Q: What chemical problem does this site on eukaryotic 60S ribosomal protein L31 pose for an antibody Fv?

A: It is crowded with lysines and arginines, mixed with histidines and hydrophobic side chains. A binder must accommodate that positive charge and replace the hydrogen bonds of any water it displaces. All structures and outcomes here are computed, and none reflects a measured affinity.

Q: The target sequence is: MPAQTPKTTKTGEKKKSTRQLTGVELTVHVAKLIHKVSFKQRAPRAVKEIKKLATQRFKTSDVRLEPKLNKHIWSKGIKGCPTRIRVKMQRKRNEDEDAKEKFYTLVSHVPVPTFTGLLTASSFD

The starting antibody is: VH: QVQLKESGPGILQPSQTLSLTCSFSGFSLSDGALIVSWIRQPSGKGLEWLAHIEDDDFKYYNPSLKSRLKISKDTSNNQVFLKITSVDTADTATYYCVQDDGEYWGQGTSVTVSS VL: DIVLTQSPGSLAVSLGQRATISCRASESVIEYGDNELHWYQQKPGQPPKLLIYRASTRESGIPDRFSGSGSRTDFTLTINPVEADDVATYYCQQDKGDISTFGAGTKLEIK

In silico complex, binder last:
């Protein structure tokens, strides 16, 4: 039990100064994430790498892809996947009271006509 | 076996539009998300990236040349194109098309803009 | 644009010795935790040939006497031992983000 420092000495002021990331919309450059991956492994690898990005941003191990996003990743058949995908990542409360983590991250597809000029947009509490 | 072959006009005059074609064999542009680039090299000089075209016709250009460059593809004929408008002698170079992040290069096509 | 500065512009190395070529980027070339910095060999009259991608990974068929190292902004191509077939010009390239740039090249000669 590593409770060496009382968490209450800074908790109130820490919460006032700390912004919690709740959402991100960004373009994933999938071609970079799956470079040199064989064709039949590209879609599964893209899924894995997108989940990794979400975990890095939201610090959750539970990352879920919306079915429409998963369908889009696999849309180029067995020989590839889209080279870029616009996604939205949202922190969600886990409804399972027995879950190890209280939050999970939902990743969904944002269809766009072009990626040119699109920037990463973040949301906070 | 993947092969790329460039073709172009050889010689043209200043102010004309340079039109280049890259023809592919050993794969189909319709078979997946492929990236094709154009790179040029003046004789005895270095390499300059010009443009690339990605999945679903997403296009990117060298910023210093963007106003003069247009890249496009014809998936049914397995070809990628580059146009350079308003050429001058500085556009004299060997032009290469490249696929899969430098894994496959064409042999290049020589273009001379003669004054 | 990320400017790549190669040094030296040319070098002469005896057969069997080590050649070291430097590439310095004007800003970090890291994208998704990987260095998007690549090395090419070009012999006269031929298109460039990819040697090393992502700073240190050899392309298929490239002998292990070619190696790459470095991270972020400072990169090195090492040829050890140098053989007669290595007479060529060597380029670094970065393709972080949407656009790509090349270094000016380094010409390798045998003493």
């Amino acid at each position: 039990m590593p409770a060496q420092t009382p968490k209450t000495t800074k908790t109130g002021e820490k919460k006032k100064s700390t912004r919690q990331l709740t959402g991100v919309e960004l373009t994933v450059h999938v071609a970079k994430l799956i470079h040199k991956v064989s064709f039949k492994q590209r879609a599964p690898r893209a899924v894995k790498e997108i989940k990794k990005l979400a975990t890095q941003r939201f610090k959750t191990s539970d990352v879920r892809l919306e079915p429409k996003l998963n369908k889009h990743i696999w849309s180029k058949g067995i020989k590839g996947c889209p080279t870029r995908i616009r996604v939205k990542m949202q922190r969600k409360r886990n409804e399972d009271e027995d879950a190890k983590e209280k939050f999970y991250t939902l990743v969904s597809h944002v269809p766009v006509p072009t990626f040119t000029g699109l920037l990463t947009a973040s949301s906070f509490d | 076996q993947v092969q790329l072959k460039e073709s172009g006009p050889g010689i043209l005059q200043p102010s004309q539009t340079l039109s280049l074609t890259c023809s592919f064999s050993g794969f189909s542009l319709s078979d997946g998300a492929l990236i094709v680039s154009w790179i040029r090299q003046p004789s005895g000089k270095g390499l300059e990236w010009l443009a690339h075209i990605e999945d679903d016709d997403f296009k990117y250009y060298n910023p210093s040349l963007k106003s003069r460059l247009k890249i496009s593809k014809d998936t049914s004929n397995n070809q990628v194109f580059l146009k350079i408008t308003s050429v001058d002698t500085a556009d004299t170079a060997t032009y290469y098309c490249v696929q899969d992040d430098g894994e496959y290069w064409g042999q290049g096509t020589s273009v001379t803009v003669s004054s | 644009d990320i400017v790549l500065t190669q040094s030296p512009g040319s070098l002469a190395v005896s057969l069997g010795q080590r050649a070291t070529i430097s590439c310095r980027a004007s800003e970090s070339v890291i994208e998704y935790g990987d260095n998007e910095l690549h090395w090419y060999q070009q012999k006269p009259g031929q298109p460039p040939k990819l040697l090393i991608y992502r700073a240190s990974t050899r392309e298929s068929g490239i002998p292990d006497r070619f190696s790459g190292s470095g991270s972020r902004t400072d990169f090195t191509l090492t040829i050890n031992p140098v053989e007669a077939d290595d007479v060529a010009t060597y380029y670094c390239q970065q393709d972080k983000g949407d656009i790509s740039t090349f270094g000016a090249g380094t010409k390798l000669e045998i003493k």

How do they meet?

A: Numbering is sequential along each chain. HC and LC mark the antibody's heavy and light chain residues, and unmarked residues are the target's. Antibody carboxylates pair with K32, K36, K76 and R84, while LC Y32 and HC F58 supply aromatic packing. Each variant is compared with the parent, the best design so far.

Q: What happens with HC E54N and HC D55F?

A: Predicted affinity falls sharply. In the parent's CDR-H2, HC E54 hydrogen-bonds to T83 and pairs with R84, while HC D55 pairs with K76. Losing both charges may be costly, but the variant has no reliable pose to inspect.

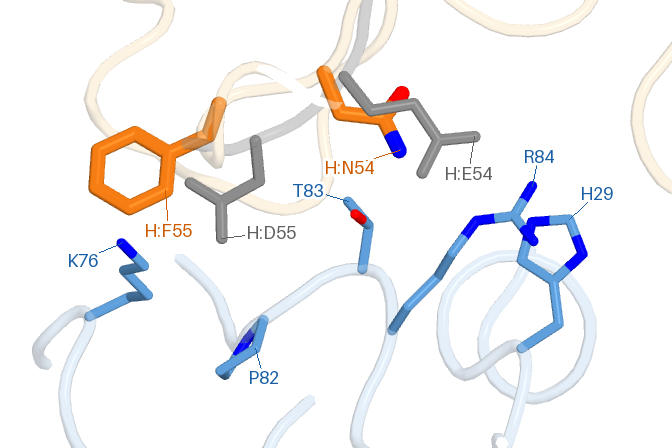
HC E54N and HC D55F are overlaid on the parent's pose near K76, T83 and R84, with old side chains gray, new ones orange and target residues blue. Each close-up shows one of several predicted models, with close polar atoms joined by dashes; some don't hold up in repeat predictions, and the text doesn't count them.

Q: And HC A33L, HC E54I and LC G97R?

A: This is a much poorer predicted binder, with an uncertain pose. Isoleucine cannot reproduce the polar bonds of HC E54. HC A33 has no steady contact to lose, but LC G97 grazes H29 and K32, where an arginine might be repelled.

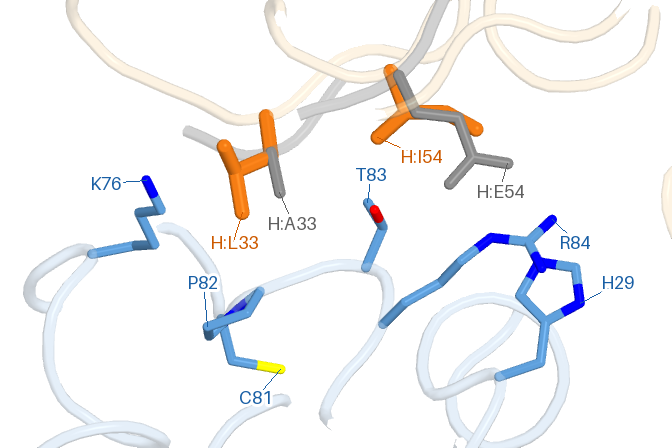
HC A33L and HC E54I are overlaid on the parent's pose near C81, T83 and R84.

Q: How do HC E54Y and HC Y60E fare?

A: Predicted affinity drops steeply. Both original side chains hold R84, HC E54 by charge and HC Y60 by packing and a hydrogen bond. Replacing them together may leave it poorly supported, though the new arrangement is unresolved.

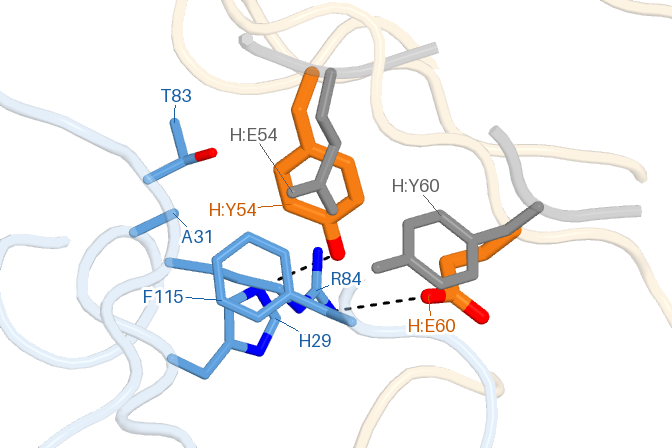
HC E54Y and HC Y60E are shown with H29, R84 and F115.

Q: What about HC E54L, HC D101H and LC R54N?

A: The variant is a far poorer predicted binder. It alters the partners of T83 and R84 (HC E54), H35 (HC D101) and the K32 backbone (LC R54). With no trustworthy pose, these effects cannot be separated.

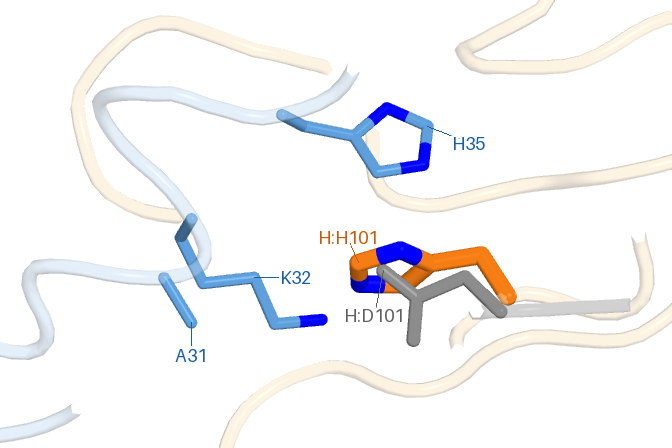
HC D101H is overlaid on the parent's pose near A31, K32 and H35.

Q: What follows from HC D55R, HC E103R and LC Y53L?

A: Predicted affinity falls a long way. Arginines replace the acids paired with K76 and K36, and the framework tyrosine lying against K36 loses its ring. Repulsion is plausible, although no convincing pose emerges.

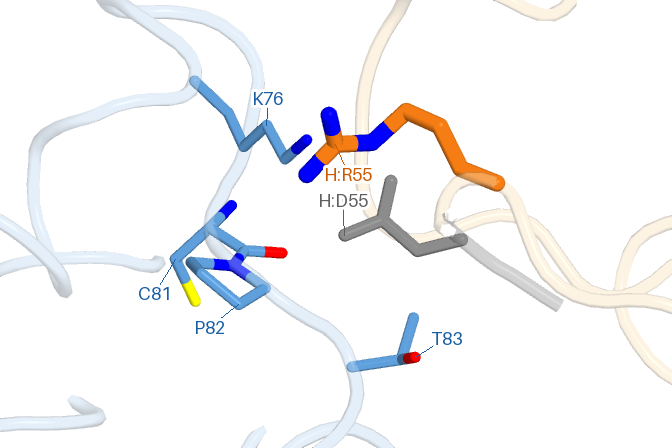
HC D55R is overlaid on the parent's pose near K76 and T83.

Q: And HC I35T with LC Y32M?

A: It is a poorer predicted binder. In CDR-L1, LC Y32 packs against H29, K32, L33 and L53 and hydrogen-bonds to the H29 backbone. Methionine keeps much of the packing and adds V28, but loses K32 and the hydrogen bond, which may explain the decline. The HC mutation also removes a faint touch on A31.

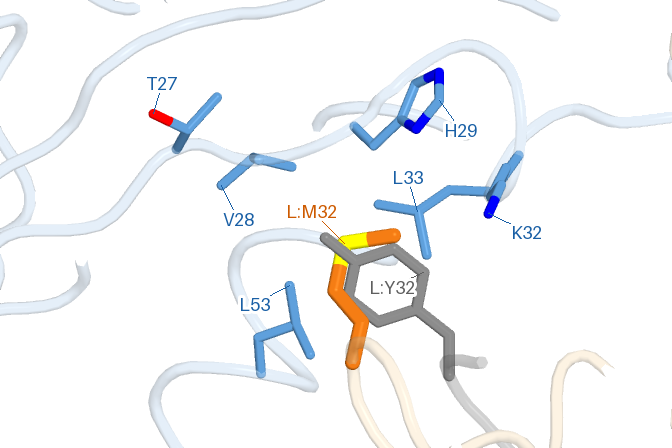
LC Y32M is shown with V28, H29, K32, L33 and L53.

Q: What do HC A33G, HC D100N and LC E59D do?

A: Predicted affinity holds about level, and the parent stays. The shorter LC D59 still pairs with K36. The two HC positions gain only glancing contacts, glycine with R42, C81 and T83, and asparagine with H35.

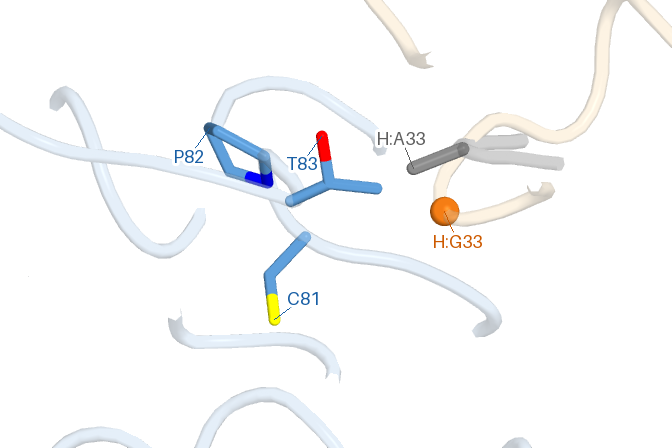
HC A33G is shown with C81, P82 and T83.

Q: How about LC Y32I, LC Y53F and LC D98N?

A: Predicted affinity falls. Isoleucine retains only L33 among the tyrosine's partners, and LC N98 loses the salt bridge to R84, while LC F53 still covers K36. The pose shifts, bringing HC A33 against A31, R42 and C81 but breaking CDR-H2 contacts with K76, T83 and R84.

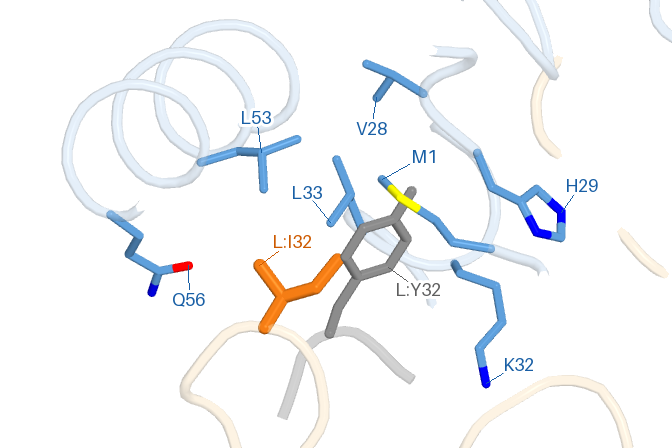
LC Y32I is shown with H29, K32, L33 and L53.

Q: What comes of HC A33N, HC D55N and HC D101S?

A: This is a much poorer predicted binder, and its placement is uncertain. Two acids disappear, one paired with K76 and one resting on H35. Reduced attraction may contribute, but no single mutation can be blamed.

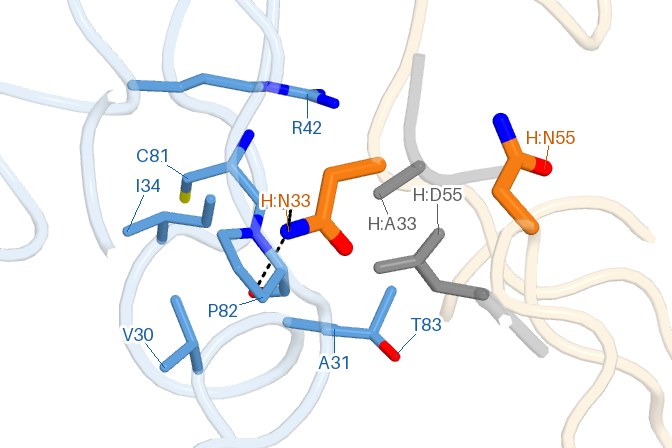
HC A33N and HC D55N are shown with R42, C81 and T83.

Q: And HC G32S with HC Y60E?

A: Predicted affinity rises, and this becomes the parent. In CDR-H1, HC S32 brushes F39 as well as K79, while HC E60 gives up the tyrosine's hold on R84. These contacts do not explain the gain, though extra negative charge may suit the basic surface.

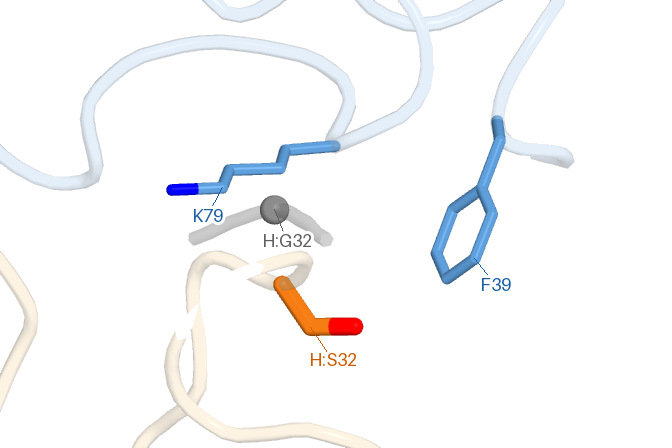
HC G32S is shown with F39 and K79.

Q: What about HC E54W and LC D34F?

A: Predicted affinity is essentially unchanged, so neither is kept. Tryptophan trades hydrogen bonds to H29 and T83 and the R84 salt bridge for packing on all three plus A31. HC S32 gains bonds to R42 and C81, and LC F34 only skims K32. Evidently HC position 54 can do without an acid in this setting.

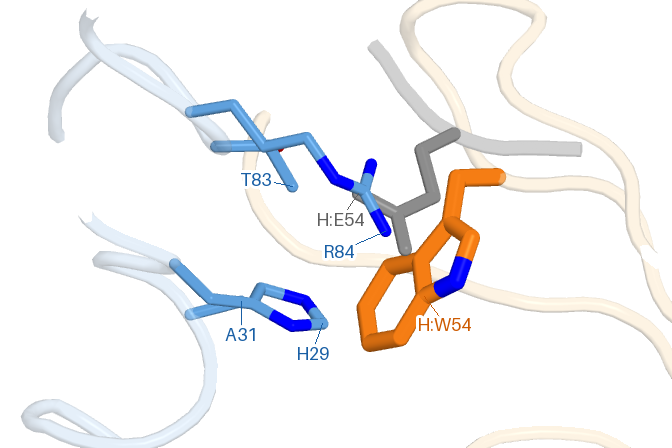
HC E54W is shown with H29, A31, T83 and R84.

Q: How do HC D101S, LC E36F and LC D95S fare?

A: They give a better predicted binder, and all are carried forward. In CDR-H3, HC S101 settles more closely against H35, and HC E103 gains a hydrogen bond to it. LC F36 packs on K32, which the glutamate scarcely reached, and LC S95 preserves a backbone bond to K32. Closer fit may outweigh the loss of three acids.

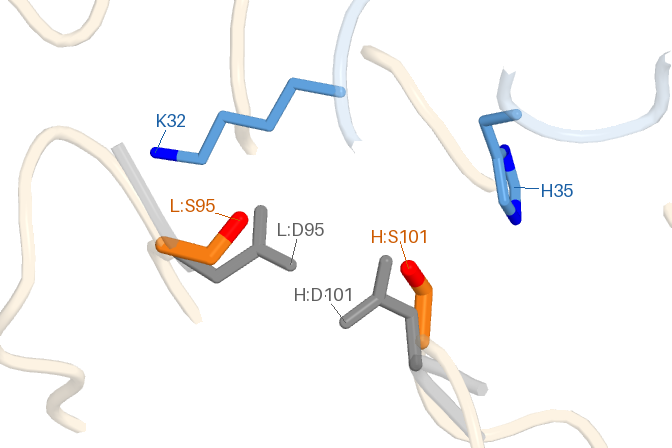
HC D101S and LC D95S are shown with H35 and K32.

Q: What happens with HC A33N, HC E54W and LC D34F?

A: Predicted affinity stays about the same, as does the parent. Where alanine barely reached C81 and T83, HC N33 hydrogen-bonds to R42, T83 and the C81 backbone. HC W54 again swaps polar bonds for packing, HC D55 bonds to T83, and HC D56 replaces LC D98 as a partner of R84. LC F34 makes no steady contact. Gains and losses appear to cancel.

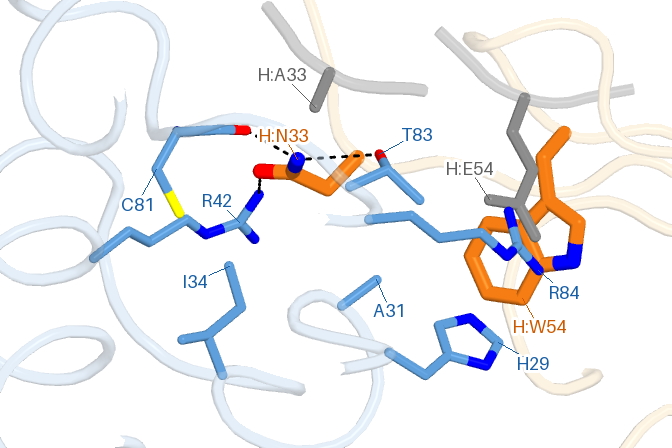
HC A33N and HC E54W are shown with H29, A31, R42, C81, T83 and R84.

Q: And HC A33N, HC E54W and LC T57N?

A: This is a better predicted binder and becomes the parent. The HC contacts largely repeat, with an added bond from the HC N33 backbone to T83, while HC E103 loses its bond to H35 and LC R54 its bond to K32. Only LC positions 34 and 57 distinguish the two variants, and neither steadily contacts the target, so the reason for the difference is unclear.

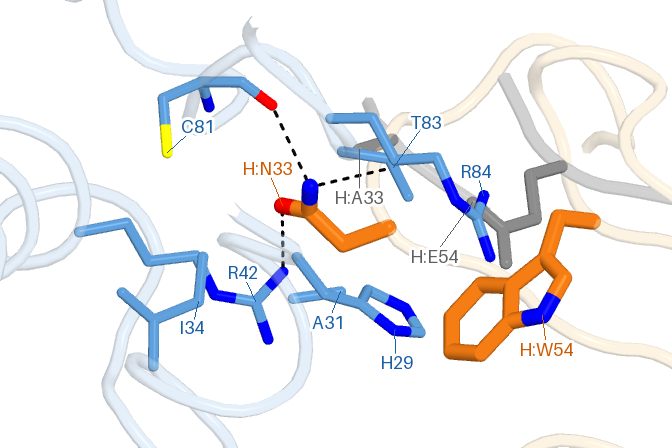
HC E54W and HC A33N are shown with H29, A31, R42, C81, T83 and R84.

Q: What do HC S32V, LC Y32V and LC Y53Q do?

A: Predicted affinity falls heavily. HC V32 packs on K76 and K79 but lacks the serine's bond to the K79 backbone. LC V32 reaches only L33, and LC Q53 leaves H35 and K36. HC S101 and LC R54 also lose their bonds to H35. Removing two rings and these hydrogen bonds probably loosens the interface.

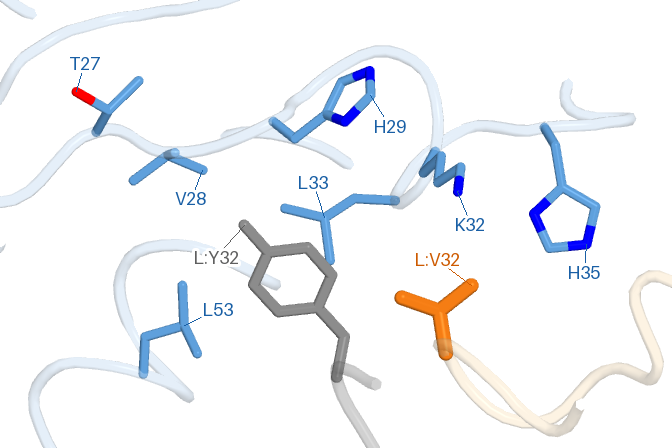
LC Y32V is shown with H29, K32, L33 and L53.

Q: Which design is best overall?

A: The one carrying HC G32S, A33N, E54W, Y60E and D101S with LC E36F, T57N and D95S. It is a far better predicted binder than the start, with a confidently modelled interface.

Its sequence is: VH: QVQLKESGPGILQPSQTLSLTCSFSGFSLSDSNLIVSWIRQPSGKGLEWLAHIWDDDFKEYNPSLKSRLKISKDTSNNQVFLKITSVDTADTATYYCVQDSGEYWGQGTSVTVSS VL: DIVLTQSPGSLAVSLGQRATISCRASESVIEYGDNFLHWYQQKPGQPPKLLIYRASNRESGIPDRFSGSGSRTDFTLTINPVEADDVATYYCQQSKGDISTFGAGTKLEIK

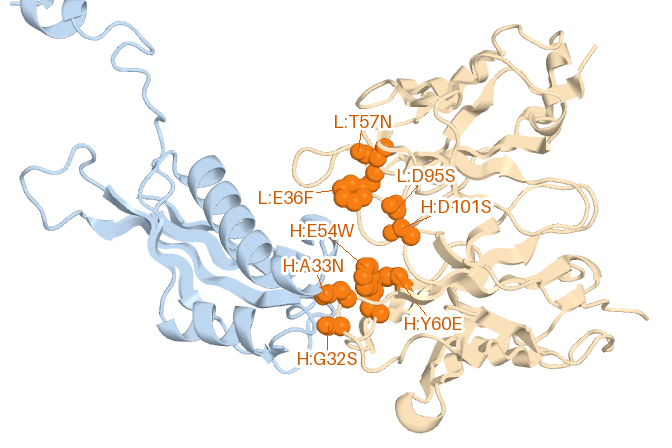
The final complex has the target in pale blue, the antibody in pale orange and the mutated side chains as orange spheres.

Q: What does this target want from a binder?

A: The predictions favor rings lying against its basic side chains, with acids alongside. LC Y32 covers H29, K32, L33 and L53, LC F36 meets K32, LC Y53 spans H35 and K36, and HC W54 and HC F58 pack on R84. Carboxylates belong at LC E31 for K32, HC E103 and LC E59 for K36, and HC D56 for R84. Small polar residues at HC positions 32, 33 and 101 suit the K79 backbone, the R42/C81/T83 patch and H35, respectively.

The predictions discourage aliphatic replacements for LC Y32, new arginines facing lysines, and replacing HC D55. At HC position 54, only glutamate and tryptophan appear in variants that hold up. Since no mutation is tested alone, these preferences are inferences from combinations.